Redesigning a minibinder for a bacterial sugar transferase

Our target is undecaprenyl-phosphate 4-deoxy-4-formamido-L-arabinose transferase from Eubacteriales.

Target sequence: MNITDVAIIIPCYNPDEKFINFLNDLTEAGYENIIVINDGSKKDTRHFFDEAVRKYKCDLVFHSINLGQGRAYKTGFNYYLSDACGGGV

Starting binder: QYEFVDDVDDANFILQEELVRIKESSSGGSPEDLIPVVAFPPKSTKGLSKKEKRQARRYFIRIIKNTQKYLKKKGYKPLSYSLSDLDIDDQ

Backbone model:
Amino acid sequence: MNITDVAIIIPCYNPDEKFINFLNDLTEAGYENIIVINDGSKKDTRHFFDEAVRKYKCDLVFHSINLGQGRAYKTGFNYYLSDACGGGV
Amino acid sequence: QYEFVDDVDDANFILQEELVRIKESSSGGSPEDLIPVVAFPPKSTKGLSKKEKRQARRYFIRIIKNTQKYLKKKGYKPLSYSLSDLDIDDQ
């Protein structure tokens, strides 16, 4: 199994700079498929998610309100299944 | 039937250990809810049937449970989830 084949699903609620530090270290370690779930974070954290997408090339999925880690993992996994499998009907 | 990667439990344990170490280095061991979970690709690139999607979700739940077991074994903050949050069959 090559680490470039796996996805890393990260639920994220109201992040700070530690989130960005983690993304930097993940990308330096060679993880290429990073899926961030913005779980209804406050608007003043928006720039962290913008940076995740633009600088670290993360996929971003969001909830309009905070639904909790379990729901965020489900959201991320369903996103990954549709992306990895082409989303056929 | 559709199969996920062989040795999923072993691969998940190795990857989760690395991800936790990276998180500790990056955030100073903060108890923040940035606990990553690994998702493994299905072996097929075709669209998945309803049955295959349900099987894939069951494998993902197995990965979440193994991650929780690893975190507890190492004394880290456990994942916060319930099975109803994951929208899966209870058994």

Every structure and binding effect we discuss is computed rather than measured.

Variant 1. We begin with Leu15Ile/Pro41Val/Pro42Lys. Leu15, in the binder's first helix, rests on target Val6 and Tyr31. In a binder loop, Pro41 touches target Asp5, while Pro42 has no lasting partner. Once these swaps are introduced, the predicted interaction strengthens, and this becomes the incumbent, the design we build on. Ile15 meets target Met1 and Val6, and Val41 also reaches Met1. Lys42 makes a backbone hydrogen bond with target Asp5 and lies against Ala7, Asn33 and Tyr80. Proline has no backbone NH to donate, so removing it may extend the pairing of the adjoining binder strand, though no single swap can take the credit.

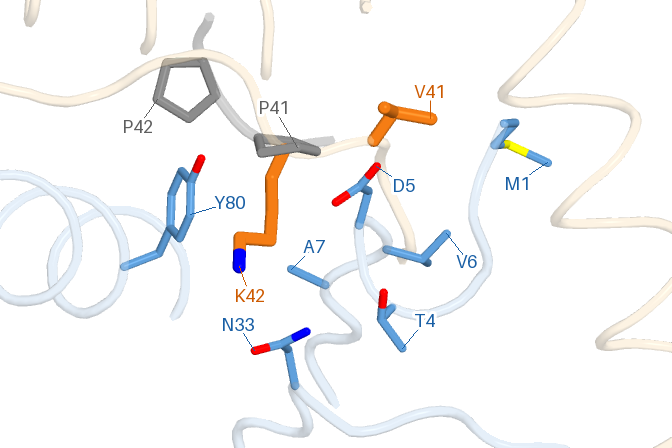
Pro42Lys and Pro41Val, with the old binder laid onto the new pose, old side chains gray, new ones orange, and target residues including Met1, Asp5 and Tyr80 blue. These views use one predicted model apiece and draw its polar contacts as dashes; the discussion ignores those that don't recur across predictions.

Variant 2. Next is Tyr2Phe/Ser26Ala/Val37Pro. Binder Tyr2 has no regular contact, Ser26 in the first helix hydrogen-bonds to target Asp25, and Val37 in the strand touches target Ile8, Ile10 and Phe22. Given these swaps, the binder is expected to bind worse than the incumbent. Ala26 meets target Asn21 and Phe22 without the hydrogen bond, and Pro37 loses target Ile10. Proline generally suits strands poorly, which may contribute.

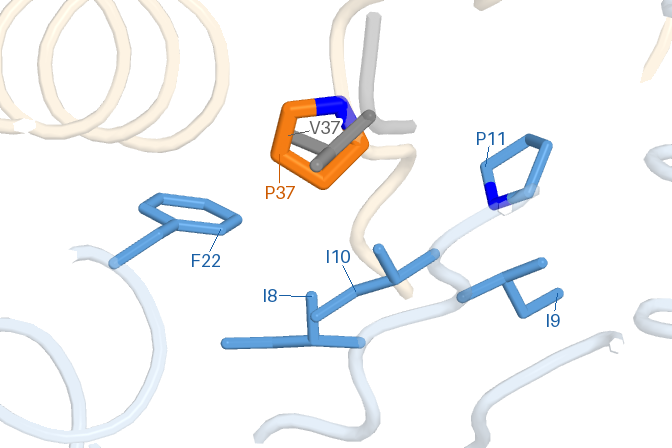
Val37Pro beside target Ile8, Ile10 and Phe22.

Variant 3. Consider Val38Ile/Ile88Val. Binder Val38 pairs its backbone with target Ile9 and leans on Tyr73, while Ile88, in the binder's tail, grazes target Lys74. Predicted affinity is far lower than the incumbent's. The binder cannot be placed reliably, so we have no new contacts to explain the drop.

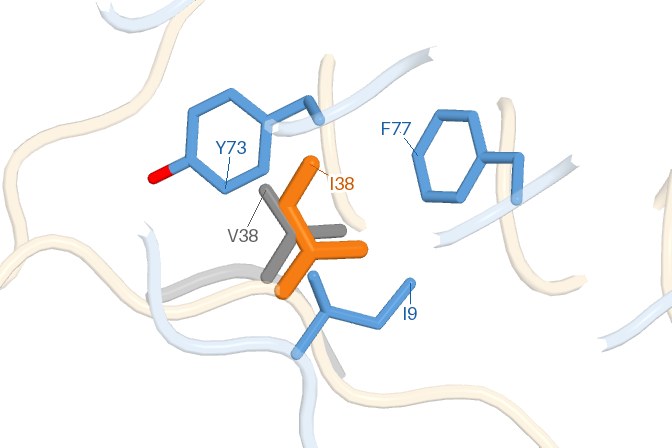
Val38Ile with target Ile9, Tyr73 and Phe77.

Variant 4. Now take Glu18Lys/Val38Ala/Phe40Met. Binder Glu18 hydrogen-bonds to target Tyr31, and Val38 pairs with target Ile9. Binder Phe40 pairs with target Ala7 and nestles against Ile9, Phe77 and Tyr80. This form is predicted to grip far less tightly. Lys18 and Ala38 only brush the target, and Met40 retains just target Tyr80. Lost hydrogen bonds and thinner hydrophobic packing probably both matter.

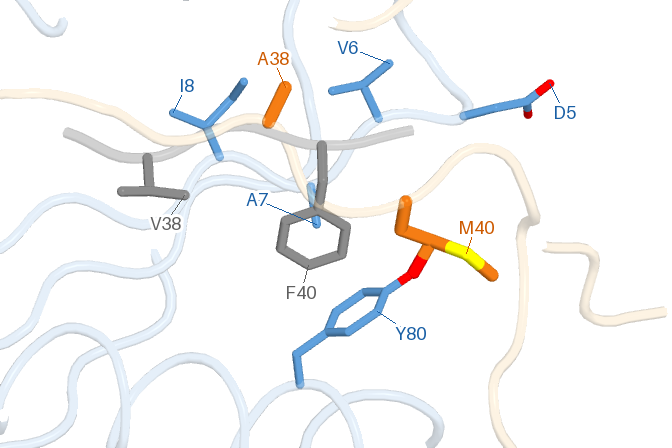
Phe40Met and Val38Ala near target Ala7, Ile8 and Tyr80, with the old binder laid onto the new pose.

Variant 5. Val38Ala/Lys42Ile/Tyr81Leu changes the binder residues paired with target Ile9 and Asp5, plus a loop tyrosine that skims target Gly70. The prediction classes this mutant as strongly affinity-reducing. No dependable arrangement emerges, so weakened strand pairing is only a guess.

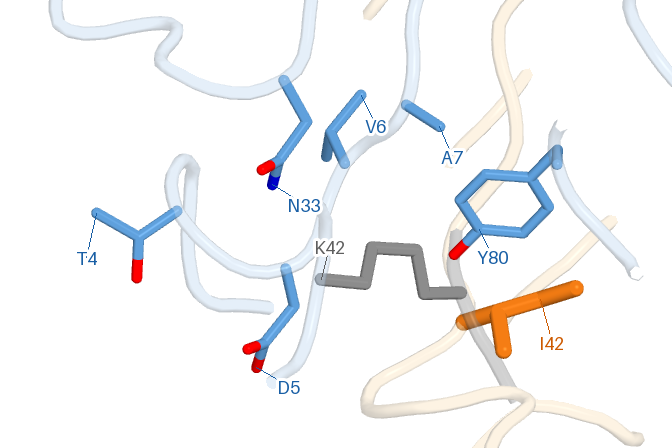
Lys42Ile with target Asp5, Ala7, Asn33 and Tyr80.

Variant 6. In Ala11Gly/Lys42Phe, the binder's helical Ala11 starts in faint contact with target Met1, and its Lys42 sits among target Asp5, Ala7, Asn33 and Tyr80. With both swaps in place, the modelled interaction weakens sharply, and the binder's position is uncertain. Glycine may loosen the helix, and phenylalanine, like isoleucine before it, may suit that partly polar site less well than lysine.

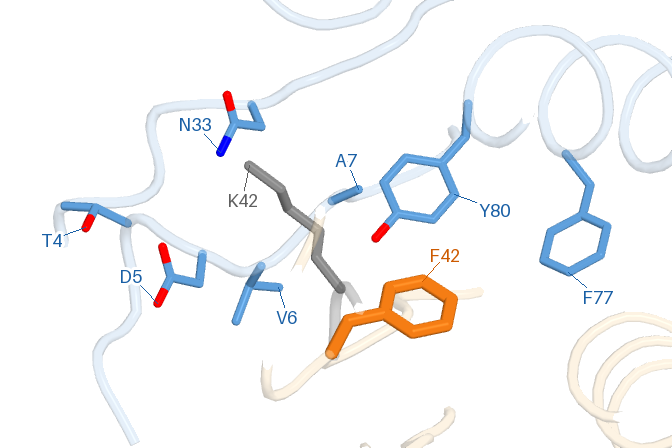
Lys42Phe with target Asp5, Asn33, Phe77 and Tyr80.

Variant 7. Leu19Phe/Ile22Val/Ser26Glu runs along one face of the binder's first helix. Leu19 touches target Tyr31, Ile22 touches target Phe22, Asp25 and Tyr31, and Ser26 bonds to that same Asp25. If the binder takes these swaps, it is predicted to bind far worse. It shifts, and none of the new residues holds a contact. Reshaping the hydrophobic face may spoil its fit, and target Asp25 could repel the glutamate.

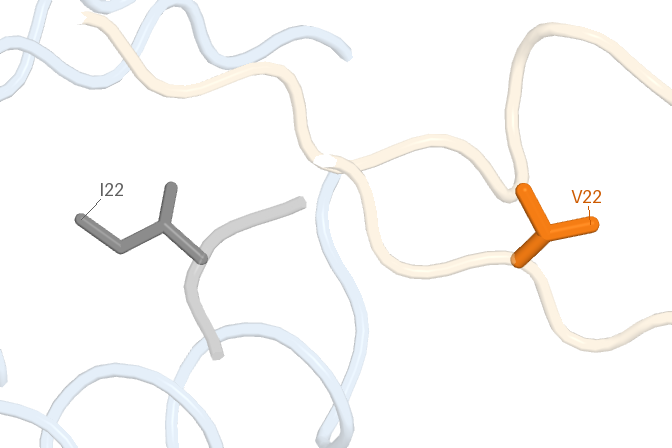
Ile22Val, with the old binder laid onto the new pose and no target residue near enough to draw.

Variant 8. Lys23Leu/Ser26Val sits on the same helix, where Lys23 lies against target Phe22 and Ser26 bonds to target Asp25. Computed affinity is far higher, and this becomes the incumbent. Leu23 keeps the contact with target Phe22, and Val26 settles against target Lys18, Asn21 and Phe22. The binder shifts, bringing its Leu19 onto target Ile8. Covering an aromatic ring with nonpolar side chains plausibly outweighs the lost hydrogen bond, although we cannot separate the two swaps.

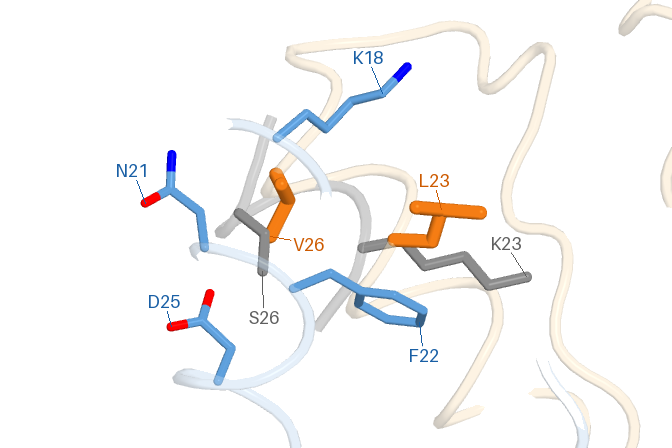
Ser26Val and Lys23Leu with target Lys18, Asn21, Phe22 and Asp25.

Variant 9. We turn to Ile15Val/Leu34Lys/Asp87Leu. Binder Ile15 touches target Met1 and Tyr31. In the binder's loops, Leu34 sits among target Ile10, Cys12, Lys18 and Phe19, and Asp87 forms a salt bridge with target Lys74. This form has a much looser predicted grip. The binder moves: Val15 meets target Met1 and Val6, Lys34 finds no stable partner, and Leu87 only grazes target Lys74. Likely costs are a charge at a largely hydrophobic site and the missing salt bridge.

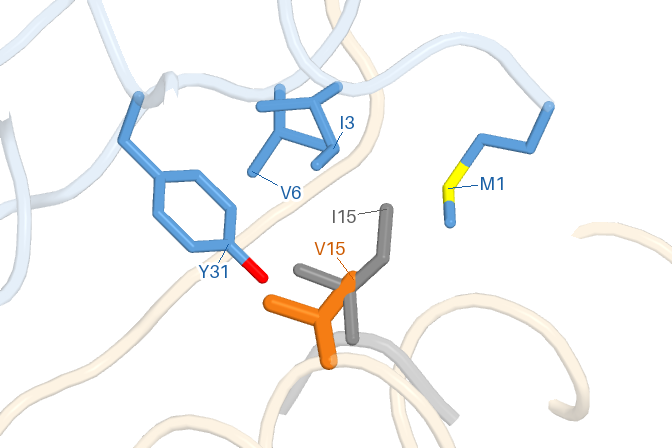
Ile15Val with target Met1, Ile3, Val6 and Tyr31.

Variant 10. Here we have Val38Ile/Val41Pro. In this incumbent, Val38 rests on target Val6, and the backbone of Val41 hydrogen-bonds to target Tyr80. The mutant is classed as greatly reducing predicted affinity. Ile38 pairs with target Ile9, the incumbent's partner for binder Val37, and Pro41 touches target Met1 instead of Tyr80. The strand appears to slip by one residue, which may explain why the first helix also loses contacts.

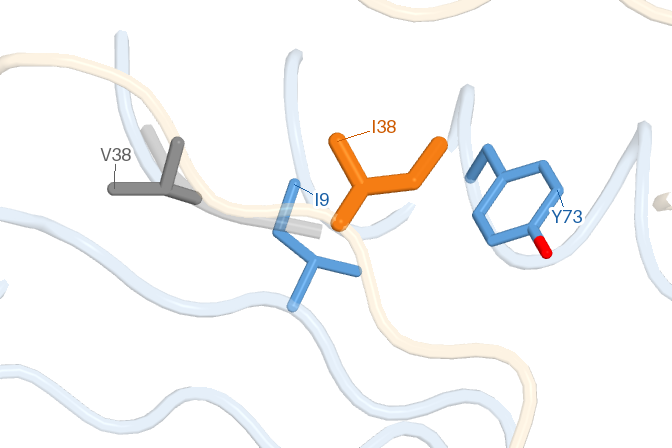
Val38Ile near target Ile9 and Tyr73, with the old binder laid onto the new pose.

Variant 11. Tyr2Phe/Val38Ile alters a binder tyrosine with no settled partner and the valine on target Val6. Once they are swapped, the computed interaction weakens greatly, leaving no trustworthy placement. Suspicion falls on position 38, since it is the one at the interface, but it is not tested alone.

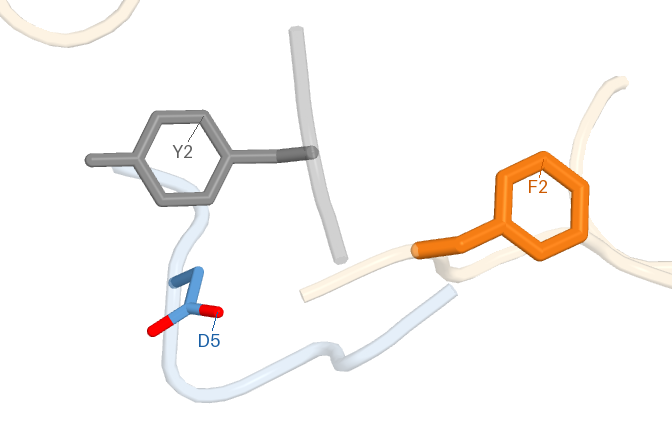
Tyr2Phe near target Asp5, with the variant laid onto the earlier design's pose.

Variant 12. Now comes Tyr2Phe/Val26Ser/Ile88Val. Of these binder residues, only Val26 consistently touches the target, at Lys18, Asn21 and Phe22. With these swaps, the binder is expected to bind worse. Ser26 regains its bond to target Asp25 but loses Lys18, and Val88 reaches target Lys74. This fits the idea that nonpolar bulk at position 26 is worth more than the hydrogen bond.

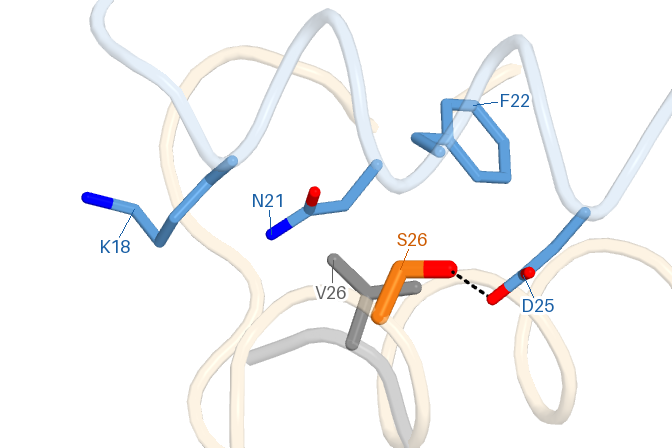
Val26Ser with target Lys18, Asn21, Phe22 and Asp25.

Variant 13. Val38Lys/Phe60Ile changes the strand valine on target Val6 and, in the binder's second helix, a ring lying against target Ile9, Tyr73 and Phe77. Modelled affinity falls far below the incumbent's. Without a reliable complex, we can only infer that lysine dislikes the nonpolar site, or that isoleucine cannot fill the ring's place.

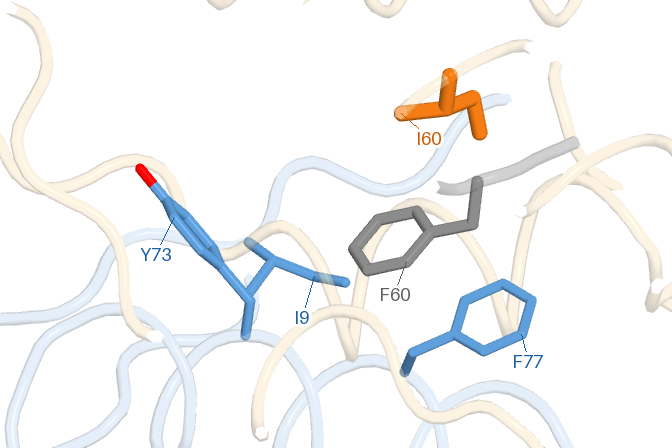
Phe60Ile near target Ile9, Tyr73 and Phe77, overlaid on the earlier design's pose.

Variant 14. In Gln16Asn/Val38Ile, the binder's helical Gln16 has no persistent contact, and its Val38 again starts on target Val6. This form is predicted to hold on far less tightly. Its placement is unresolved, so contacts do not explain why such small changes cost so much.

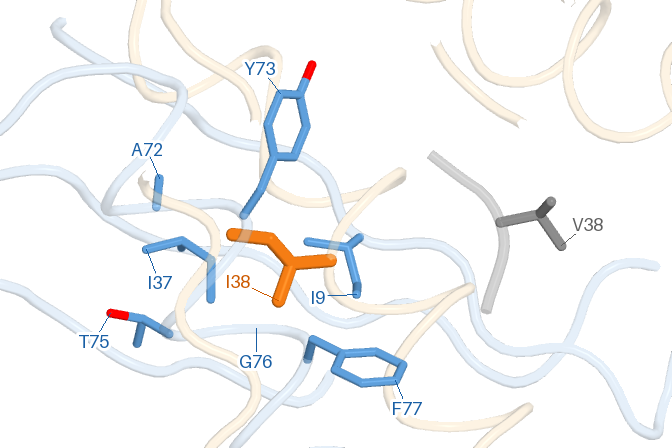
Val38Ile near target Ile9, Tyr73 and Phe77, overlaid on the earlier design's pose.

Variant 15. Take Val26Ser/Ser80Asn. Binder Val26 lies against the target helix around Phe22, and Ser80, in a binder loop, forms backbone hydrogen bonds with target Gln69 and Gly70. The prediction puts this mutant in the strongly affinity-reducing class, with no credible complex. The loss exceeds that of variant 12, which also carries Val26Ser, suggesting that asparagine disturbs the loop.

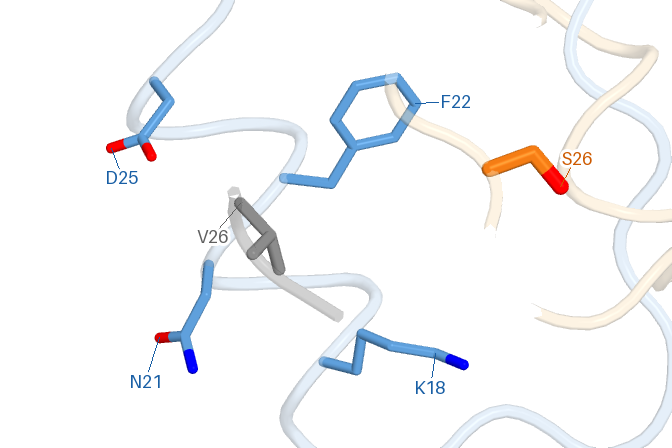
Val26Ser near target Asn21, Phe22 and Asp25, overlaid on the earlier design's pose.

Variant 16. Next is Tyr2Phe/Asn12Leu/Val38Ile. On the binder, Tyr2 has no regular partner, helical Asn12 brushes target Val6, and Val38 rests against that same valine. After these swaps, the predicted interaction is much weaker. The geometry is too uncertain to read, but any benefit of leucine near target Val6 seems insufficient to offset the other swaps.

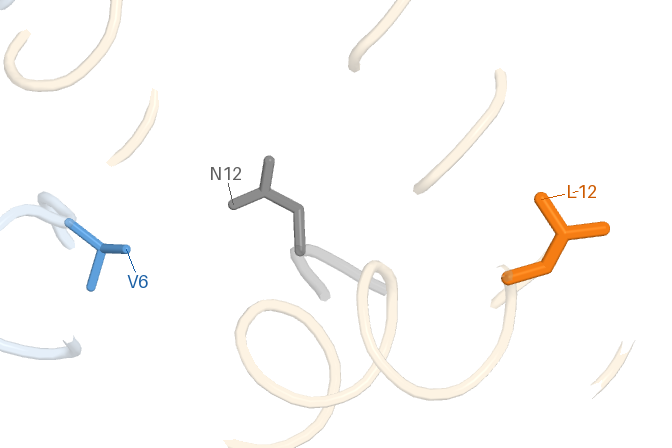
Asn12Leu near target Val6, overlaid on the earlier design's pose.

Variant 17. Val26Ser/Val38Ile/Ser80Asn alters the binder's helix at target Phe22, its strand at target Val6, and its loop at target Gln69 and Gly70. Given all three, the binder is expected to bind far worse. No clear binding mode appears, and we cannot divide the blame.

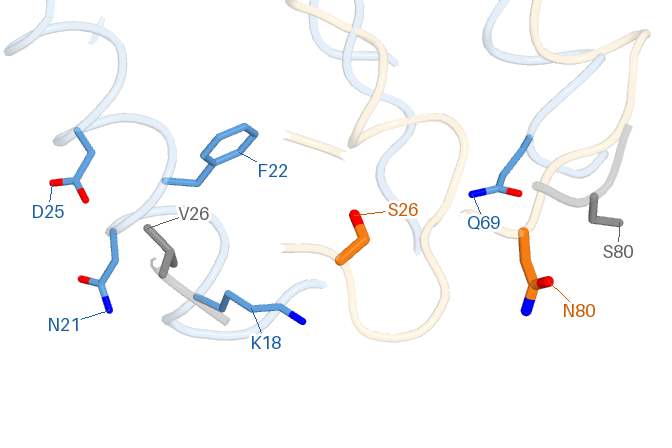
Val26Ser and Ser80Asn with target Phe22, Asp25 and Gln69, overlaid on the earlier design's pose.

Variant 18. Consider Val26Ala/Ile35Pro/Ser80Asp. Binder Val26 touches target Lys18, Asn21 and Phe22, while backbone hydrogen bonds link Ile35 to target Tyr73 and Ser80 to target Gln69 and Gly70. Predicted affinity is far lower, and the binder has no well-defined position. Alanine may cover too little surface, and proline and aspartate may distort their loops.

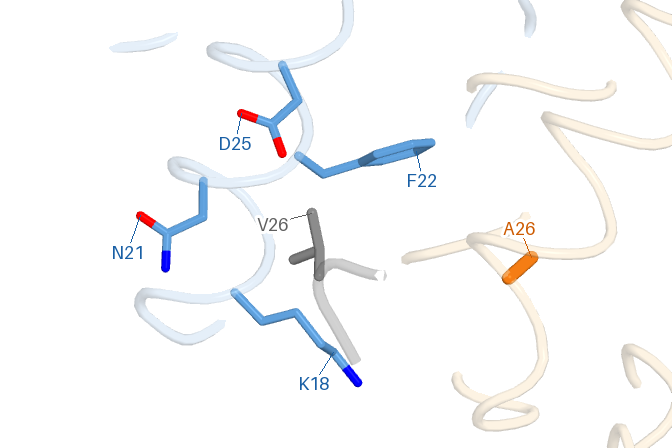
Val26Ala near target Lys18, Asn21 and Phe22, overlaid on the earlier design's pose.

Our best design is therefore variant 8, which carries Leu15Ile/Lys23Leu/Ser26Val/Pro41Val/Pro42Lys. It is predicted to bind far better than the start, and its interface is modelled with confidence.

Final binder: QYEFVDDVDDANFIIQEELVRILESVSGGSPEDLIPVVAFVKKSTKGLSKKEKRQARRYFIRIIKNTQKYLKKKGYKPLSYSLSDLDIDDQ

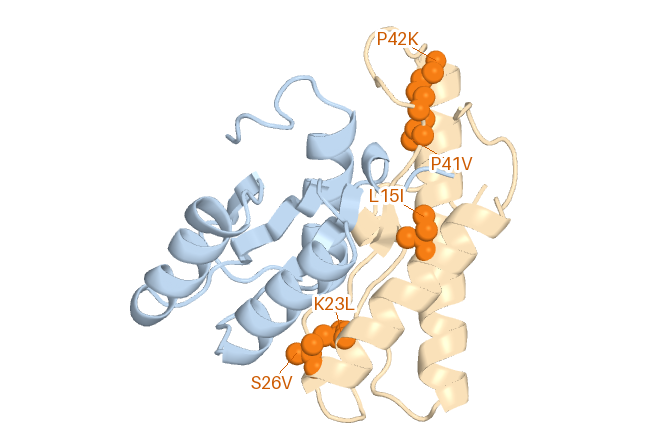
The whole final complex, with the target pale blue, the binder pale orange, and side chains that differ from the start as orange spheres.

So what does this target want? The predictions favor a nonpolar face on the binder's first helix: Ile15 and Leu19 against target Tyr31, and Ile22, Leu23 and Val26 around target Phe22. Binder Glu18 adds a hydrogen bond to target Tyr31. They also favor a paired strand, with binder Val37 and Ala39 bonded to the backbone of target Ile9 and Ala7, valine at 38, and a proline-free stretch of Phe40, Val41 and Lys42.

Around that core, the favored design puts hydrophobic Leu34 by target Ile10 and Phe19, and aromatic Phe60 against target Tyr73 and Phe77. It keeps small Ser80 at target Gln69 and Gly70, and acidic Asp87 opposite target Lys74.

Because the swaps come in groups, the warnings for individual binder positions are inferences. The predictions argue against proline at 35, 37 or 41, lysine at the nonpolar sites 34 and 38, bulky hydrophobic residues at 42, and serine, alanine or glutamate at 26. Most consistently, they favor leaving Val38 alone: every variant that changes it, even to isoleucine, is predicted to bind far worse.